# Mutational analysis of a nanobody against a PqqD family protein

The binding site on the PqqD family protein from Brevundimonas sp. posed a mixed chemical problem. Its strands exposed methionine, leucine and tyrosine side chains along with backbone groups available for hydrogen bonding, while nearby loops and helices carried acidic residues. A binder had to cover the greasy surface without leaving buried polar groups unpaired. All structures and outcomes described here were computed, and none was measured in an assay.

Target sequence: MSIGGTARLARGKDVMAAVLDDTVMLMSAESDGYYGLDGVARAVWDRLETPATFDEVHAHLVAMFEHDPEAIRADLIAFVEDASAEGVLDVA

Starting nanobody sequence: QVQLVESGGGLVQAGGSLRLSCAASGFDFDRVIVGWYRQAPGKEREFVAAIIVALGITYYADSVKGRFTISRDNAKNTVYLQMNSLKPEDTAVYYCAVSEIPPGYTGKLDFYWGQGTQVTVSS

Computed backbone of the complex, before any changes:
Amino acid sequence: MSIGGTARLARGKDVMAAVLDDTVMLMSAESDGYYGLDGVARAVWDRLETPATFDEVHAHLVAMFEHDPEAIRADLIAFVEDASAEGVLDVA
Amino acid sequence: QVQLVESGGGLVQAGGSLRLSCAASGFDFDRVIVGWYRQAPGKEREFVAAIIVALGITYYADSVKGRFTISRDNAKNTVYLQMNSLKPEDTAVYYCAVSEIPPGYTGKLDFYWGQGTQVTVSS
């Protein structure tokens, strides 16, 4: 399933978060595991305190990090797909 | 070499209490999440409680809130699950699980599972 630029992203339902050093640890009641967020993925999580489109999140990351925007896009797609499968993020 | 040893299971009447122990060795206890999961016959394994050991931050499934308490003893590398007001619905094999939290990691954390300890609550 490809993620379009207008796809709406939000934090997953009933996900609990805690911070250890620089890592955000997430638990979802729907997941059978824990999910760690560091670096860029943490920035995505923080931005989604309020829902946003994929393009809005991508632009946020491009402004925040001095990396190739297309590499950021590819990494964001991979992260959103993985996090969605684990219930950490919702994609609509 | 990692090891997880659960103990403390048994048979108890409804309304009773049990304390489960999970002794974890071979882990950096400052960078683990220790959790309890349970599986009743014919059901999927379900989350019960977890603790971020370094922080002492705890999480509970709604079905056990107010009745179960997870805690730690860092000197013994051991996590406890105190189970009070037990109900027949709590009957299950209880598993200890440990997840390591590598620095700079993004993604699903792997579990190391114990062998399980049987808890049986009779009516």
């Amino acid at each position: 399933m490809s993620i379009g630029g207008t796809a709406r992203l939000a934090r997953g339902k009933d996900v609990m978060a805690a911070v250890l050093d620089d890592t955000v640890m997430l638990m979802s009641a729907e997941s059978d595991g824990y999910y760690g967020l560091d670096g860029v993925a943490r920035a995505v999580w923080d931005r989604l305190e309020t829902p946003a489109t994929f393009d809005e999140v991508h632009a946020h990351l491009v402004a925040m990090f001095e990396h190739d925007p297309e590499a950021i896009r590819a990494d964001l797609i991979a992260f959103v797909e993985d996090a969605s499968a684990e219930g950490v993020l919702d994609v609509a | 070499q990692v090891q997880l040893v659960e103990s403390g299971g048994g048979l108890v009447q409804a309304g009773g209490s049990l304390r489960l122990s999970c002794a974890a060795s071979g882990f950096d206890f400052d960078r683990v999440i220790v959790g309890w999961y349970r599986q009743a016959p014919g059901k999927e394994r379900e989350f019960v409680a977890a603790i971020i050991v370094a922080l002492g931050i705890t999480y509970y499934a709604d079905s056990v809130k107010g009745r179960f308490t997870i805690s730690r003893d860092n000197a013994k590398n051991t996590v406890y699950l105190q189970m009070n007001s037990l109900k027949p619905e709590d009957t299950a094999v209880y598993y200890c699980a440990v997840s390591e939290i590598p620095p700079g990691y993004t993604g699903k954390l792997d579990f190391y599972w114990g062998q399980g300890t049987q808890v049986t609550v009779s009516s």

Residues are numbered sequentially along each chain, not by an antibody scheme. In the starting model, CDR3 residues G107 and L109 formed backbone hydrogen bonds with target G36 and Y34, respectively. Binder I33, Y37, A50, S99, L109 and F111 surrounded target Y34, and binder R31 and K108 paired with acidic residues. Each trial was built on the running best and compared with it.

## 1. I33V and K108R

The pair I33V and K108R was predicted to impair binding and was discarded. Binder I33 in CDR1 had rested against target Y34, and K108 in CDR3 had formed salt bridges with target D32 and E86. The mutant could not be placed reliably on the target. Valine may have reached less far, or arginine may have fitted poorly despite keeping the charge.

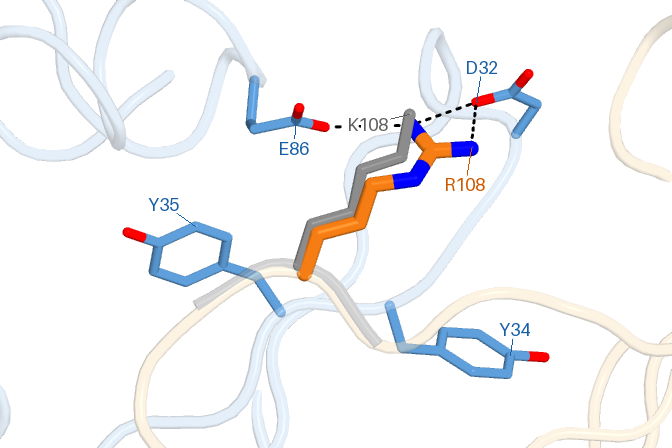
K108R is shown with target D32, Y34, Y35 and E86, with the old side chain gray, the new one orange and target residues blue. Only one of the repeated predictions is pictured each time, with dashes for its possible hydrogen bonds; only those that persist from model to model count as bonds in the text.

## 2. G35Y, P103G and K108F

Combining G35Y, P103G and K108F gave a design that underperformed in silico and was dropped. Binder G35 in CDR1 and P103 in CDR3 had only grazed target Y34 and D38, respectively. No dependable complex emerged. Phenylalanine could not have kept the lysine's salt bridges, although added bulk or a looser loop may also have contributed.

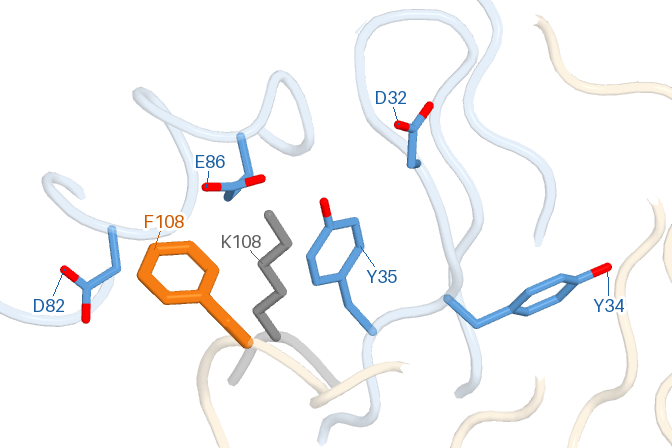
K108F is shown with target D32, Y34, Y35, D82 and E86.

## 3. I33V, G107S and L109F

Together, I33V, G107S and L109F were predicted to be harmful and were not kept. Binder I33 and L109 had contacted target Y34, and G107 had paired with the backbone of target G36. The mutant's binding mode was uncertain. A serine side chain might have crowded the backbone pairing, but its effect was not isolated.

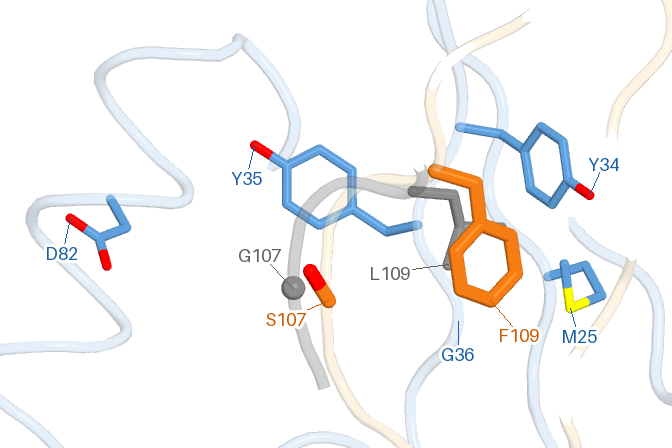
L109F and G107S are shown with target M25, Y34, Y35, G36 and D82.

## 4. L109Y

On its own, L109Y underperformed the starting design in silico and was set aside. The CDR3 leucine had lain against target Y34 and hydrogen-bonded to its backbone. A larger ring may have been hard to accommodate among the existing neighbours, but there was no reliable model in which to check this.

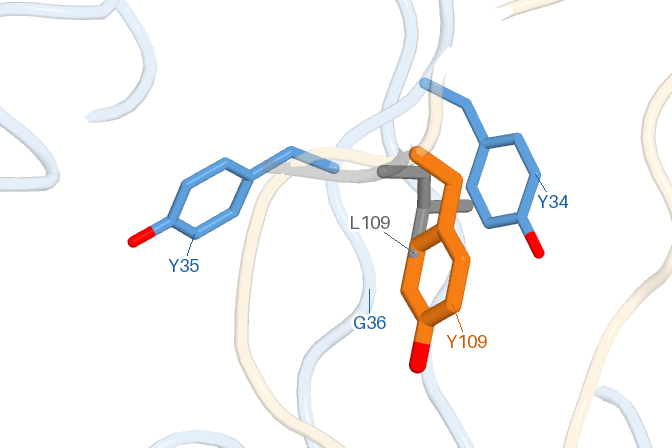
L109Y is shown with target Y34, Y35 and G36.

## 5. G35Y and L109W

G35Y with L109W was predicted to impair binding, leaving the running best unchanged. Both mutations put large rings at binder positions that had bordered target Y34. Crowding was plausible, though the new contacts could not be established.

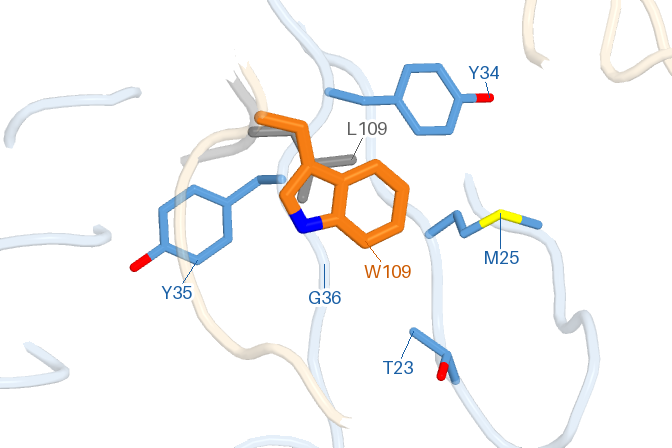
L109W is shown with target T23, M25, Y34, Y35 and G36.

## 6. Y59H

The CDR2 mutation Y59H was predicted to be harmful and was rejected. Tyrosine had covered target M16 and M27, whereas the mutant had no well-defined placement. The smaller, more polar histidine probably suited these methionines less well.

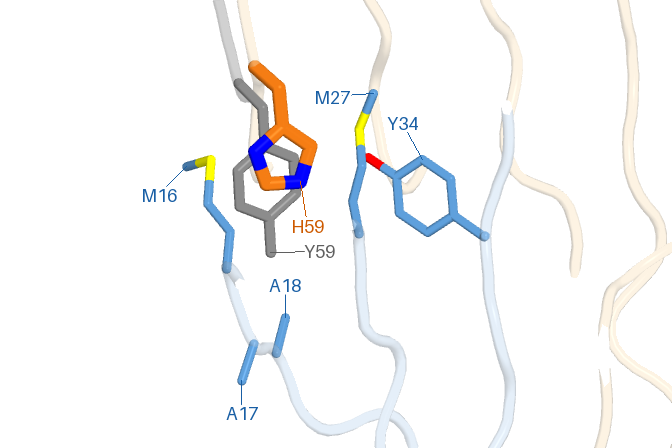
Y59H is shown with target M16, A17, A18, M27 and Y34.

## 7. D30Y and I52L

D30Y and I52L were jointly predicted to be harmless, but offered no gain and were not adopted. CDR1 position 30 brushed target L20 with either side chain. CDR2 position 52 shifted its faint contacts from target A18 and M25 to A18 and L20, while binder L55 lost its packing against L20. This edge of the interface appeared to tolerate some rearrangement.

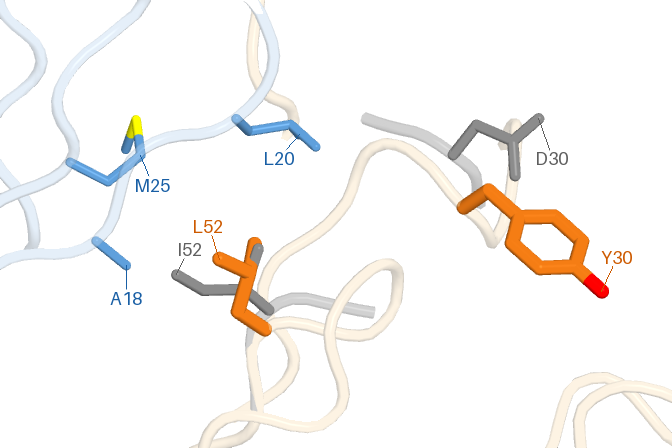
I52L and D30Y are shown with target A18, L20 and M25.

## 8. L55G and Y59F

The CDR2 pair L55G and Y59F roughly matched the running best in silico and did not replace it. Glycine gave up most of the contact with target L20, and phenylalanine lay against target M16, A17 and A18 instead of M16 and M27. Binder I57 gained packing against target A18, while binder I101 lost its contact with M25 and K108 its salt bridge with D32. Gains and losses may have cancelled.

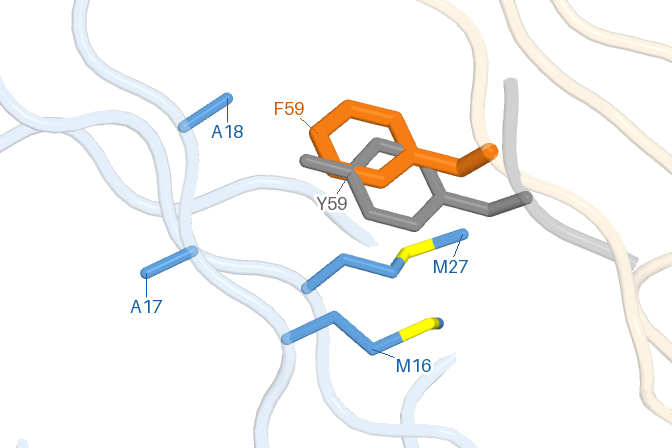
Y59F is shown with target M16, A17, A18 and M27.

## 9. L109Y and F111Q

L109Y with F111Q was predicted to improve binding, and this design became the running best. Binder Y109 kept the backbone bond to target Y34 and spread across M25, Y34 and G36. Binder F111 had leaned on target D32, G33 and Y34, whereas Q111 hydrogen-bonded to the D32 backbone. Binder Y37 moved its hydrogen bond from target Y34 to that same backbone, and binder A50 lost its packing against Y34.

Because L109Y alone had underperformed, removing the nearby phenylalanine may have made room for the tyrosine. F111Q was never tested alone, so it could also have supplied the gain itself.

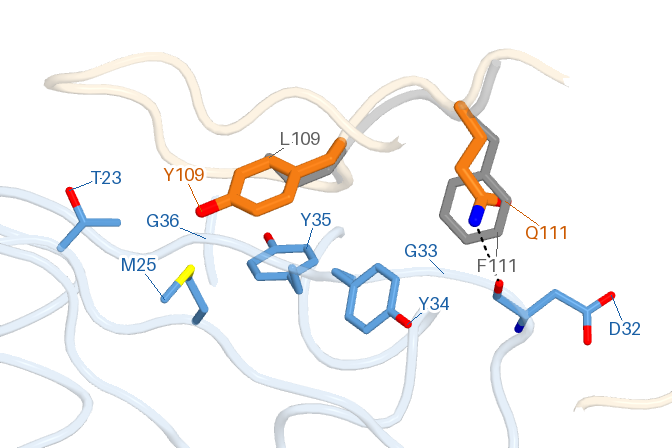
L109Y and F111Q are shown with target T23, M25, D32, G33, Y34, Y35 and G36.

## 10. I57E

I57E was predicted to be harmless, with no advantage, and was not retained in this trial. Both side chains at this CDR2 position only skimmed target A18, which suggested that the new charge could stay in solvent.

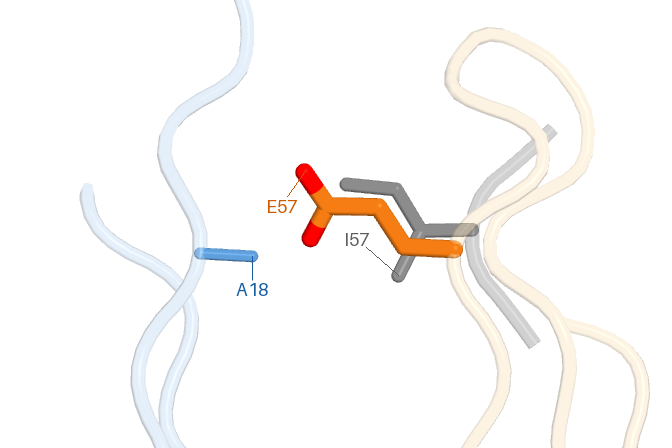
I57E is shown with target A18.

## 11. L55Y and K108M

The design carrying L55Y and K108M underperformed in silico and was discarded. Binder Y55 kept contact with target L20 and added a hydrogen bond to D21, but binder R31 lost its salt bridge to that aspartate. Binder M108 lay against target G33, Y34, Y35 and E86 without the lysine's salt bridge to E86. Binder I33 and I52 gained contacts with target M25 and L20, respectively. The extra packing apparently did not repay the lost charge pairs.

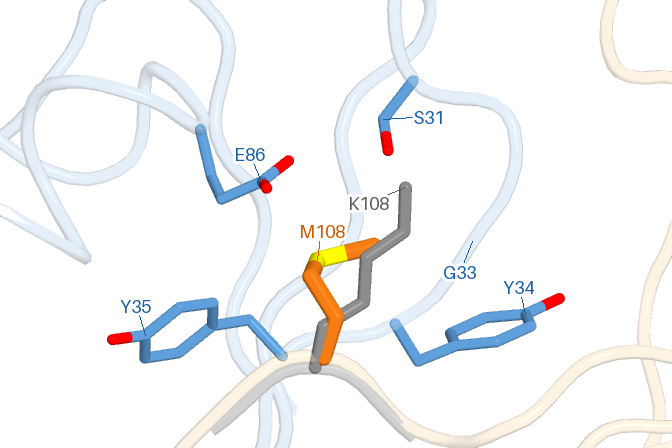
K108M is shown with target S31, G33, Y34, Y35 and E86.

## 12. K108H

K108H was predicted to impair binding, so lysine stayed. Histidine still contacted target E86, but through a hydrogen bond in place of the salt bridge. As histidine is mostly uncharged at neutral pH, this single mutation pointed to the value of a positive charge here.

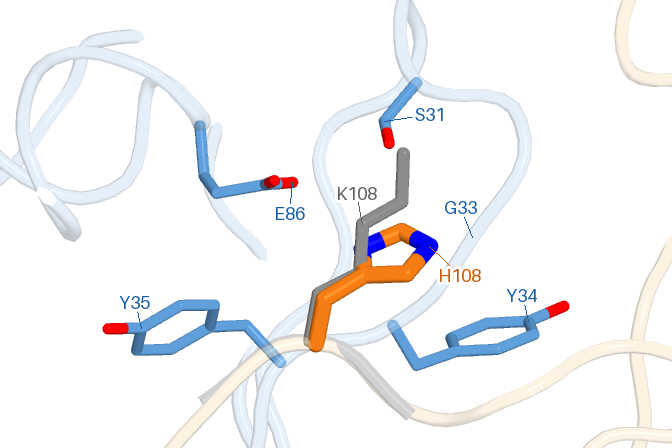
K108H is shown with target S31, G33, Y34, Y35 and E86.

## 13. Y109M

Y109M was predicted to be harmful, and tyrosine was kept. Methionine preserved the backbone bond to target Y34 and the packing against M25 and Y34, but no longer covered G36. Binder G104 also lost its backbone hydrogen bond to target D38. The rigid ring may have both filled the surface and steadied CDR3.

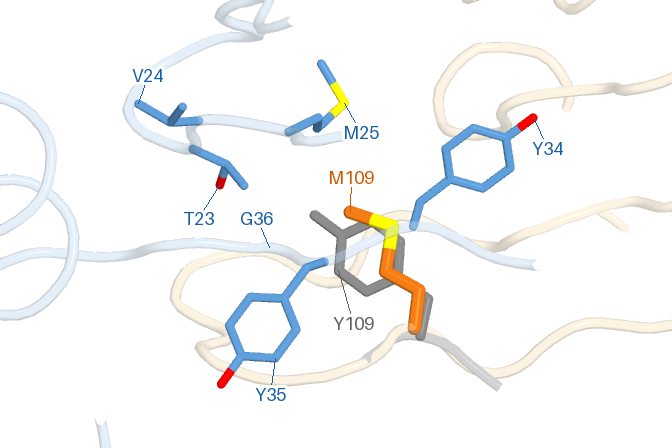
Y109M is shown with target T23, V24, M25, Y34, Y35 and G36.

## 14. V34M, A54S and I57E

The triple mutant V34M, A54S and I57E outperformed the running best in silico and replaced it. CDR1 position 34 had no persistent target contact before or after. In CDR2, position 54 stayed at the fringe of target L20, and position 57 moved its light contact from target A18 to V19.

Elsewhere, binder R31 gained packing against target L20, and binder F47 against M16 and A29. Binder Y37 lost its bond to the target D32 backbone, and binder I52 and Y59 lost packing against M25 and M16, respectively. The benefit may have come from a shift in how the nanobody sat, and it could not be assigned to one mutation.

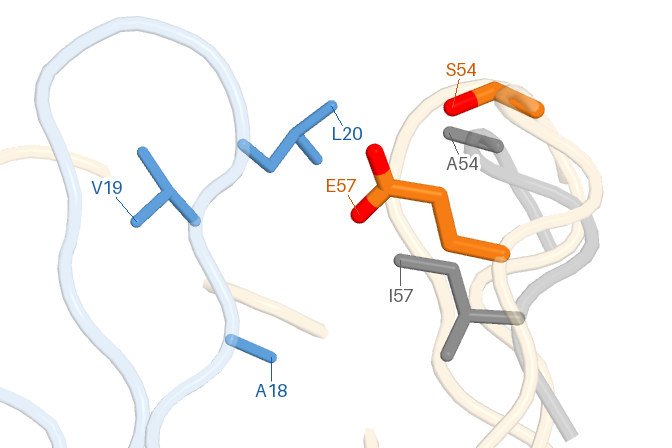
A54S and I57E are shown with target A18, V19 and L20.

## 15. P103H

P103H was predicted to be helpful and was carried forward. The CDR3 proline had made marginal contact with target T23 and D38, and histidine made no consistent contact at all. The contacts did not explain the gain, although removing proline may have relaxed the loop.

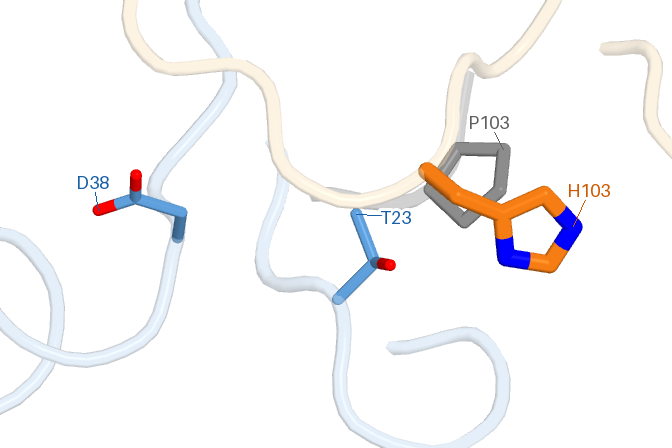
P103H is shown with target T23 and D38.

## 16. Y105N and Q111N

Y105N with Q111N was predicted to impair binding severely and was rejected. Binder Y105 had lightly contacted target G36, L37 and D38, while N105 reached only G36. Binder N111 kept the bond to the target D32 backbone. New contacts appeared between binder P102 and target T23, and between binder I52 and target A18. These changes did not account for so large a decline; one possibility was that Y105 had supported the shape of CDR3.

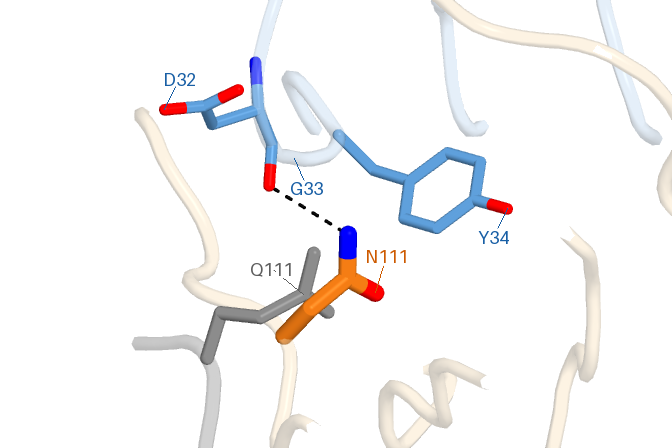
Q111N is shown with target D32, G33 and Y34.

## 17. R31G, I33R and G104D

The combination of R31G, I33R and G104D underperformed by a wide margin in silico and was dropped. Binder R31 had engaged target L20, D21 and T23, binder I33 had rested on Y34, and binder G104 had lain near D38. No trustworthy complex was obtained. Possible causes included the lost salt bridge to target D21, a charge introduced at a hydrophobic contact, and repulsion from target D38.

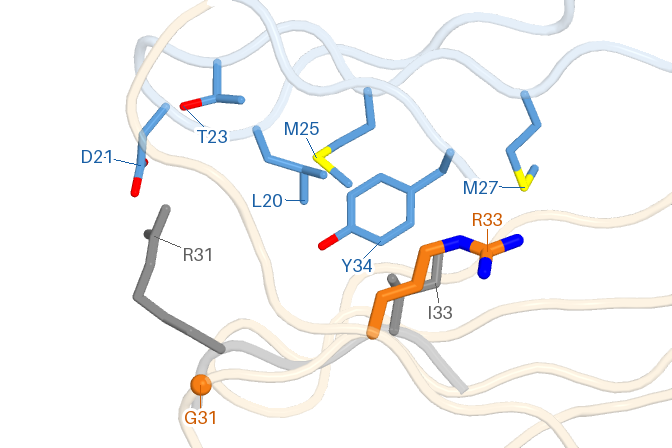
I33R and R31G are shown with target L20, D21, T23, M25, M27 and Y34.

## 18. D30Y and Y105L

D30Y with Y105L was predicted to be harmful and was not kept. Binder position 30 lost its slight contact with target L20, while L105 grazed target G36, L37 and D38 as tyrosine had. The contacts offered little explanation. D30Y had been tolerated in trial 7, albeit in another background, which tentatively implicated the loss of the ring at position 105.

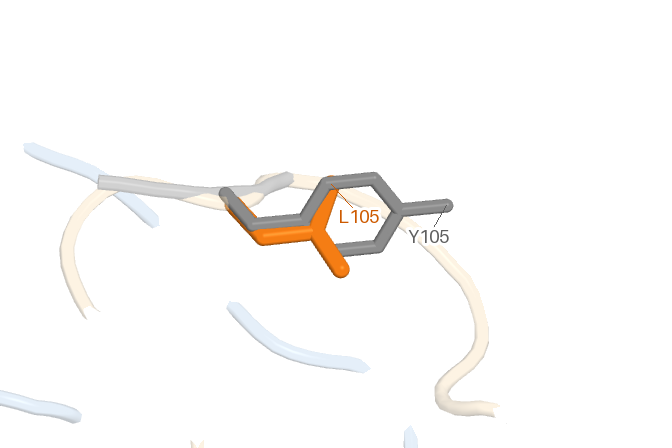
Y105L is shown with no target residue near enough to be drawn.

## The overall best design

The design from trial 15 was the best overall and far outperformed the starting nanobody in silico, with a confidently modelled interface. It carried V34M, A54S, I57E, P103H, L109Y and F111Q.

Final sequence: QVQLVESGGGLVQAGGSLRLSCAASGFDFDRVIMGWYRQAPGKEREFVAAIIVSLGETYYADSVKGRFTISRDNAKNTVYLQMNSLKPEDTAVYYCAVSEIPHGYTGKYDQYWGQGTQVTVSS

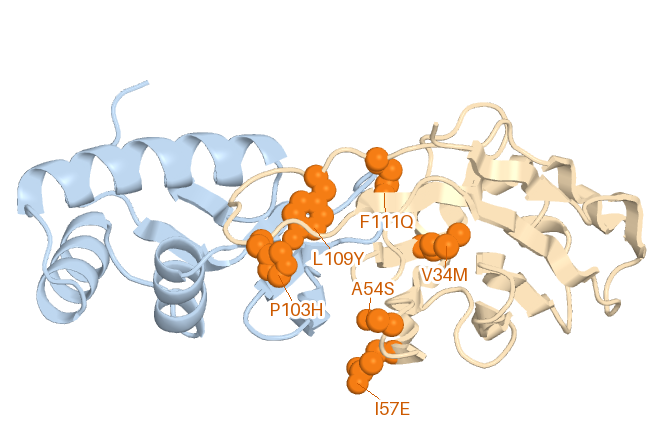
The whole final complex is shown with the target pale blue, the binder pale orange and the side chains that differ from the start as orange spheres.

## What the predictions favored

The predictions favored a CDR3 laid along the target strand, with binder G107 and Y109 bonded to the backbone of target G36 and Y34. Binder T106, never varied, hydrogen-bonded to target D38 and contacted A41 and F79. Tyrosine was favored at binder position 109 when paired with glutamine at 111, whereas every design with an aromatic residue at 109 beside F111 fared worse. Histidine was preferred to proline at 103 despite making no steady contact.

In the best model, binder I33 covered target Y34, binder L55 and I101 covered L20, and binder F47 and Y59 covered M27. Position 59 appeared to need a largely nonpolar ring. Around this core, binder R31, R45 and K108 formed salt bridges with target D21, D32 and E86, respectively, with the evidence strongest for lysine at 108.

The predictions argued against replacing binder K108 or placing histidine at 59. Less certainly, because these mutations came in combinations, they also disfavored removing R31, I33 or Y105 and enlarging the glycines at 35, 104 and 107. CDR2 positions 52, 54 and 57 appeared more open to variation.